# A minibinder for a Paenibacillus DUF2573 protein

The target is a DUF2573 domain-containing protein from Paenibacillus, and the sequence used may represent only one domain. Its binding site lies almost entirely on helices and mixes aromatic and aliphatic side chains with charged and polar ones.

Target sequence: MTDNLSASFDALLEKYADLLTGHTDTATVEKVKMWALYNHMHKTMPNLTRHWNNANPEGKAAVRALFEEIKQMNEAHRANEGDEQ

Starting binder, 82 residues: FKKIKRITKILEKMAENPEKYDQEKMMGIVMAYIMKLEELQKTHPEVGKYIRRLRKVFLRFSPKANEKQLEWFDNNEPPSNQ

Here is the predicted structure of the unmutated complex.
């Protein structure tokens, strides 16, 4: 049961990364996971993310860079969306 | 296939004004439908054109939350729910 959940969840995350960025490599999937979880925490618990950012200025900068990277991969993917063969 | 065509057109129409809808909810709806069609594609390869259209629909719902989050990092403001 746990193995089926893990495999199914990994496949779900890979599909999400593929749809969002066009990439499914492990590094990109991990970036998408971090991006999605941080976004969820910020939307539901903004005092937590604000506190963490204030206590971790290097972490804040790294997360901002992650969000910019996801944005750029999404924009490149959108630019490449056309006639896929 | 008439139902698939109709649903695809509805989602494309909604994607013309993505700001009118809950972005995360719409991304989930479209992704779930793509995955359903990918199962069907195994026996009906002609649905691939609808999958490609729906991949574009997914992308139209995807960029706005990221822009607001980047503004927050620059301005120290929490994002609004959309």
């Amino acid at each position: 049961m746990t193995d089926n959940l893990s495999a199914s969840f990994d496949a779900l995350l890979e599909k999400y990364a593929d749809l969002l960025t066009g990439h499914t490599d492990t590094a990109t999937v991990e970036k998408v996971k971090m991006w999605a979880l941080y976004n969820h925490m910020h939307k539901t618990m903004p005092n937590l993310t604000r506190h963490w950012n204030n206590a971790n200025p290097e972490g804040k900068a790294a997360v901002r860079a992650l969000f910019e990277e996801i944005k750029q991969m999404n924009e490149a993917h959108r630019a490449n969306e056309g006639d896929e063969q | 296939f008439k139902k698939i065509k109709r649903i695809t057109k509805i989602l494309e129409k909604m994607a013309e004004n993505p700001e009118k809808y809950d972005q995360e909810k719409m991304m989930g709806i479209v992704m779930a439908y793509i995955m359903k069609l990918e199962e069907l594609q195994k026996t009906h390869p002609e649905v691939g054109k609808y999958i490609r259209r729906l991949r574009k629909v997914f992308l139209r719902f995807s960029p706005k939350a990221n822009e607001k989050q980047l503004e927050w990092f620059d301005n120290n403001e929490p994002p609004s729910n959309q």

The binder meets the site mainly through its second and third helices and the loop that follows. All structures and binding outcomes here come from computation, not measurement. Each trial modifies the current lead, the best design up to that point, and is compared with it.

## Trial 1: W72→S

Binder W72, in helix 3, rests against target H42 and N53. W72→S likely leaves predicted binding neither tighter nor looser, and the starting design remains the current lead. Serine only grazes H42, which suggests that the indole ring contributes little in this setting.

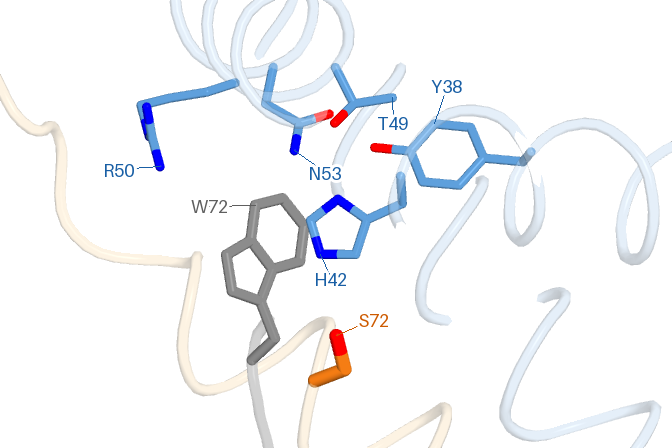
W72→S near target H42 and N53, with the old side chain gray, the new one orange and target residues blue. The close-ups each come from a single predicted structure, whose polar contacts are dashed; the description keeps to bonds found in a majority of the models.

## Trial 2: N66→L

Binder N66, also in helix 3, lies against target W35 and hydrogen-bonds to it. With N66→L, the binder is predicted to hold the target more tightly, and the variant becomes the current lead.

Leucine packs against target W35, I70 and N74, while binder Q69 leaves target F67 to contact W35 and hydrogen-bond to it. A nonpolar side chain probably suits this largely hydrophobic spot, especially when a neighbor can take over the polar bond.

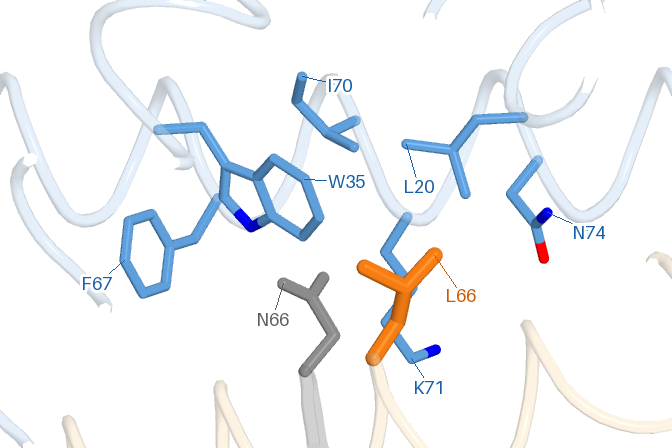
N66→L among target W35, I70 and N74.

## Trial 3: R55→H/W72→H

Binder R55, in helix 3, forms a salt bridge with target D18 and lies against L19, close to the like charge of K15. Binder W72 now touches target H42 and K43. The R55→H/W72→H variant seems, in the model, to bind far less strongly than the current lead.

H55 keeps the L19 contact but loses the salt bridge, and H72 hardly reaches H42. Binder M31, F58 and F73 also lose some packing. The earlier tolerance of serine at 72 casts suspicion on position 55, but the two effects are not separated.

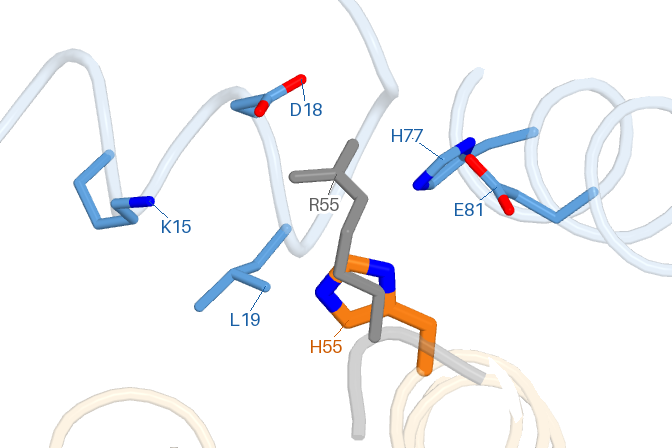
R55→H beside target K15, D18 and L19.

## Trial 4: F58→I

Binder F58, in helix 3, sits against target Y16, L19 and L20. Of the current lead and the F58→I variant, the better predicted binder is the current lead, by a wide margin. The variant has no reliably modelled binding mode. Hydrophobicity alone is apparently insufficient, perhaps because the shorter, branched isoleucine cannot cover the patch as a flat ring does.

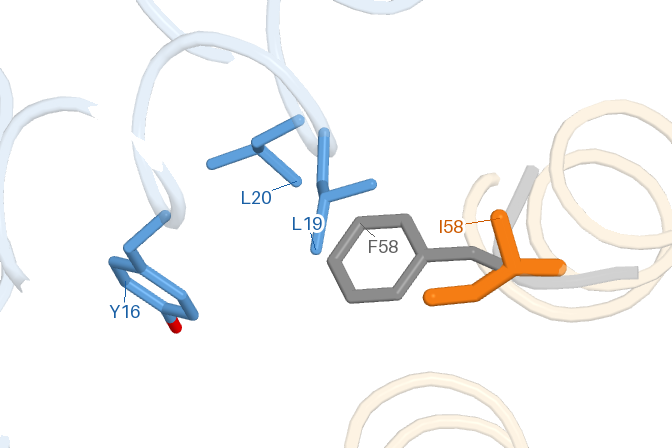
F58→I beside target Y16, L19 and L20.

## Trial 5: E77→W

Binder E77, in the loop after helix 3, only brushes target R50. E77→W is expected to weaken binding and is not retained.

Tryptophan reaches target H42, P46, T49 and R50, and binder E24 gains a hydrogen bond to target N39. However, binder Q69 loses its own bond to N39, and L66 parts from target I70. The bulky ring may win its contacts at the expense of the fit along helix 3.

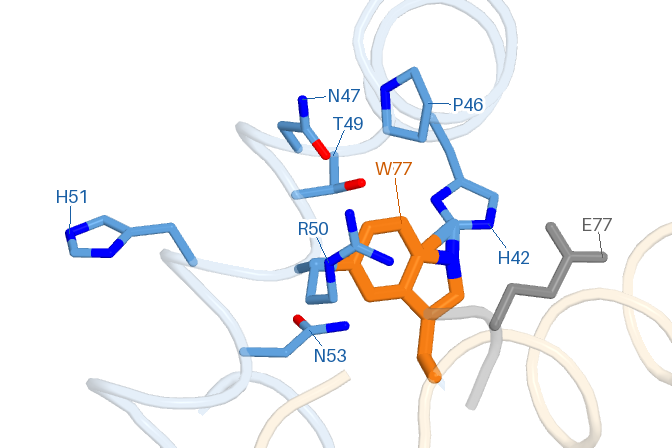
E77→W near target H42, P46, T49 and R50, with the old binder laid onto the new pose.

## Trial 6: L66→M

Binder L66 nestles among target W35, I70 and N74. L66→M likely yields a looser binder, by prediction, so leucine stays.

Methionine preserves these contacts and extends to target L20 and K71. Elsewhere, binder N76 gains a hydrogen bond to target N54, while F73 loses touch with target F67. The longer, more flexible chain may fit less snugly than leucine despite its wider reach.

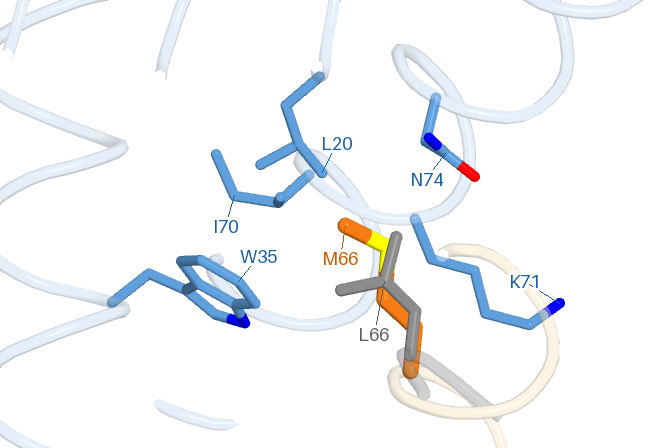
L66→M among target L20, W35, I70, K71 and N74.

## Trial 7: L59→S/Q69→I

In helix 3, binder L59 packs against target H77, R78 and E81, and Q69 hydrogen-bonds to target W35 and N39. With L59→S/Q69→I, the modelled binder appears to bind less tightly, and the pair is dropped.

S59 keeps only R78, with which it makes a hydrogen bond involving the backbone. I69 turns to target H42 and F67 and has no polar group to replace the glutamine amide. Lost packing, lost hydrogen bonds or both could be responsible.

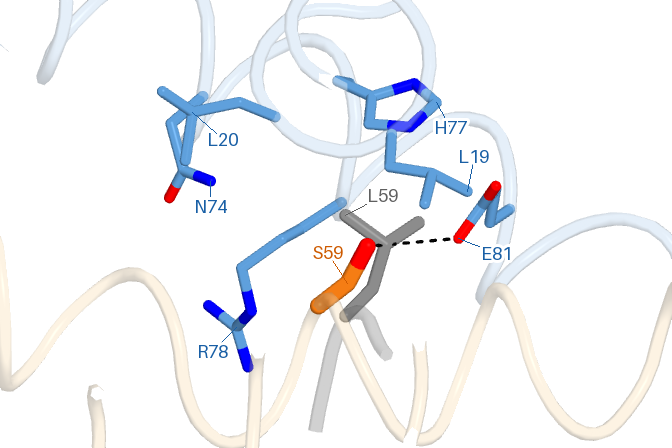
L59→S beside target H77, R78 and E81.

## Trial 8: P79→S

Binder P79, in the terminal loop, touches target R50. It seems from the prediction that the P79→S variant binds about as strongly as the current lead, which stays in place.

Serine contacts target K43 instead. Binder Q69 exchanges its N39 bond for contact with target F67, which binder F73 gives up. These shifts may offset one another, and the proline ring appears dispensable.

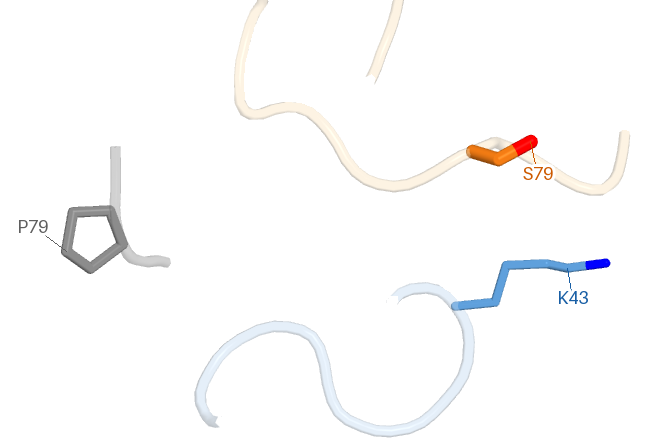
P79→S near target K43, with the old binder laid onto the new pose.

## Trial 9: R55→M

This substitution alone replaces the binder arginine that pairs with target D18 and leans on L19. Between the R55→M variant and the current lead, the prediction heavily favors the current lead.

The variant cannot be placed on the target with confidence. Methionine offers a long nonpolar chain but no charge, so the salt bridge probably matters more than any repulsion from target K15.

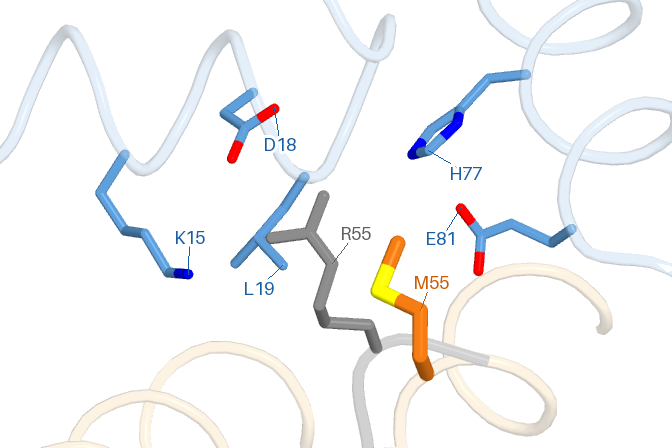
R55→M beside target K15, D18 and L19.

## Trial 10: L59→P

Binder L59, which spans target H77, R78 and E81, now changes on its own. L59→P is expected to reduce binding, and the current lead stands.

Proline retains H77 and R78 but misses E81, and new contacts by binder M27, Q69 and L70 do not compensate. Like serine, it has less reach than leucine, and it may also strain helix 3.

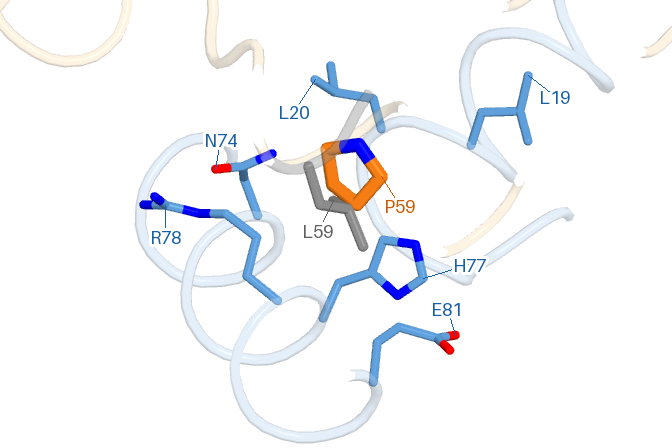
L59→P beside target H77, R78 and E81.

## Trial 11: F73→G/P78→D

Binder F73, in helix 3, is surrounded by target Y38, K60, V63, R64 and F67, whereas loop residue P78 just skims target R50. F73→G/P78→D likely loosens the modelled complex and is not carried forward.

G73 scarcely touches K60, and D78 finds no lasting partner. Binder W72 picks up target Y38 and F67, perhaps partly filling the gap. Removal of the phenyl ring is a plausible cause, though neither substitution is tested alone.

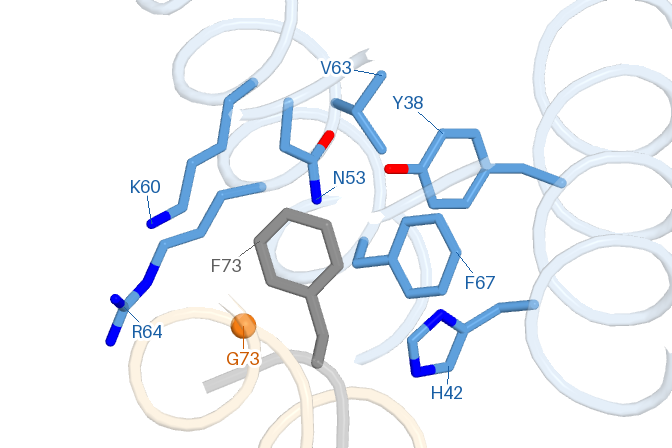
F73→G among target Y38, K60, V63, R64 and F67.

## Trial 12: M31→K

Binder M31, in helix 2, lies across target K15, Y16 and L19. With M31→K, predicted binding is much less tight, and methionine is kept. No dependable arrangement of the complex emerges. Lysine would bring a positive charge into a hydrophobic contact next to target K15, probably incurring both desolvation and repulsion.

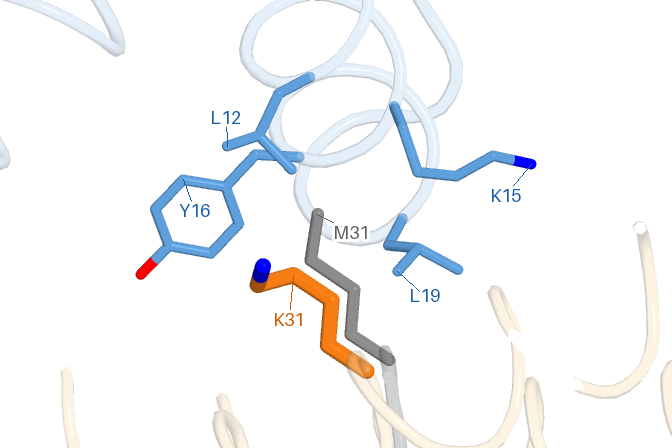
M31→K beside target L12, K15, Y16 and L19.

## Trial 13: L70→V

Binder L70, in helix 3, rests on target R64. The L70→V variant seems to bind less strongly than the current lead in the computed comparison, and is set aside.

Valine touches target F67 instead, as does binder Q69, while binder D74 packs against R64. These contacts offer no clear explanation, although valine's shorter reach and lower helix propensity could contribute.

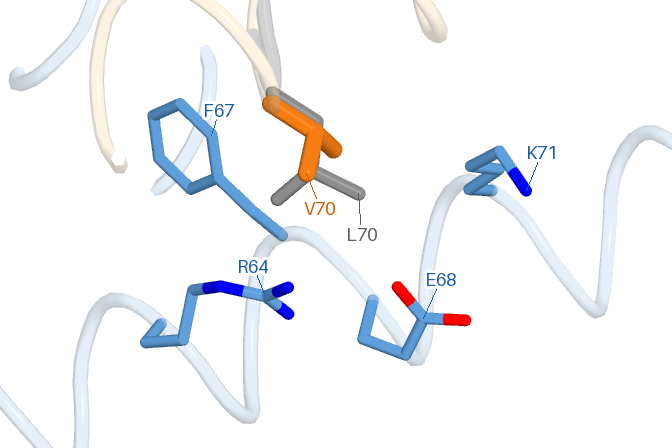
L70→V near target R64 and F67.

## Trial 14: A65→F/N76→G

Binder A65, in helix 3, has no persistent target contact, and loop residue N76 only grazes target K60. Of the two designs, the better predicted binder is the A65→F/N76→G variant, which becomes the current lead.

F65 packs against target W35, and the G76 backbone hydrogen-bonds to target R50. Binder Q69 gains contact with target F67, while L66 loses I70. Added aromatic packing and a loop freed to approach R50 are both plausible benefits, but the credit belongs to the pair.

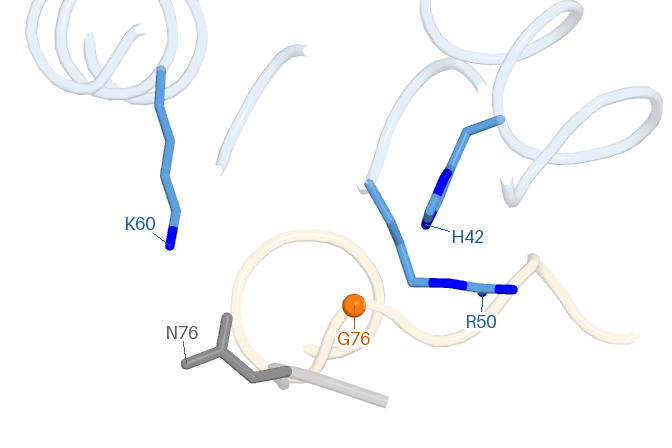
N76→G near target H42, R50 and K60.

## Trial 15: I4→P

Binder I4, near the start of helix 1, makes no regular contact with the target. I4→P is expected to improve binding, and the variant takes over as the current lead. Proline makes no such contact either, so the interface does not explain the gain.

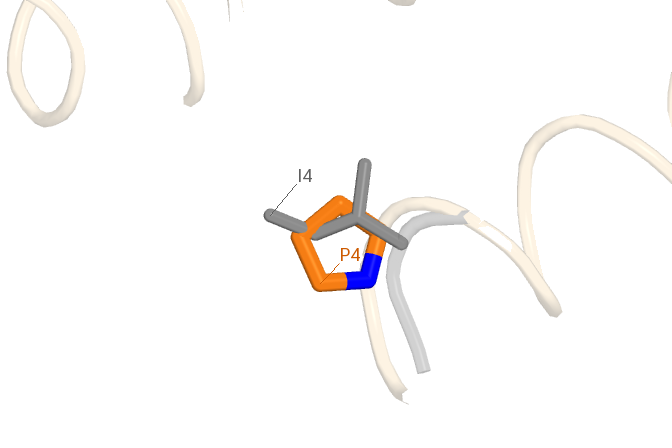
I4→P, with no target residue close enough to be drawn.

## Trial 16: E38→F/R55→S

Binder E38, in helix 2, forms a salt bridge with target K15, next to the bridge between binder R55 and target D18. E38→F/R55→S likely makes for looser predicted binding, leaving the current lead unchanged.

F38 packs against K15, S55 only brushes L19, and both ion pairs disappear. The result agrees with the other replacements of R55, although the separate effect of E38→F is unknown.

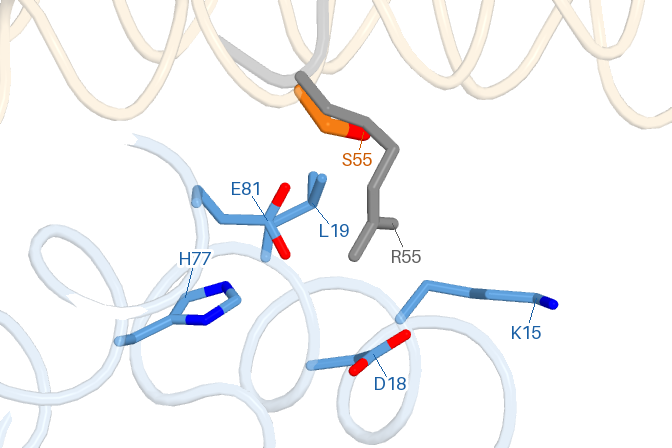
R55→S beside target K15, D18 and L19.

## The final design

The best design carries I4→P/A65→F/N66→L/N76→G. Its interface is modelled with confidence, and it is predicted to bind far better than the starting design.

Final sequence: FKKPKRITKILEKMAENPEKYDQEKMMGIVMAYIMKLEELQKTHPEVGKYIRRLRKVFLRFSPKFLEKQLEWFDNGEPPSNQ

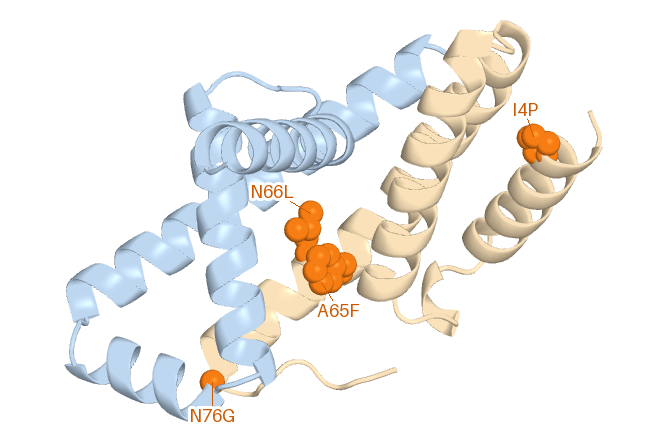
The whole final complex, with the target pale blue, the binder pale orange and side chains that differ from the start as orange spheres.

## What the target wants from a binder

The predictions depend most clearly on the patch from target K15 to L20. They favor an uncharged, hydrophobic methionine at binder 31, an aromatic ring at 58, and arginine at 55 to pair with target D18. Lysine at 31, isoleucine at 58 and methionine at 55 each bring a large predicted loss.

Along helix 3, the predictions favor leucine at 59 against target H77 and R78, at 66 against W35, and at 70 against R64. Shorter side chains at 59 and 70 fare worse, as does the longer methionine at 66. Paired substitutions give more tentative support to binder E38 for its salt bridge, Q69 for its hydrogen bonds, F73 for its packing, and F65 together with G76. Proline at 4 is favored for reasons the contacts do not reveal.

Binder positions 72 and 79 tolerate serine. The predictions advise against burying charge, giving up the D18 salt bridge, or adding bulk merely to touch more of the target, as tryptophan at 77 does.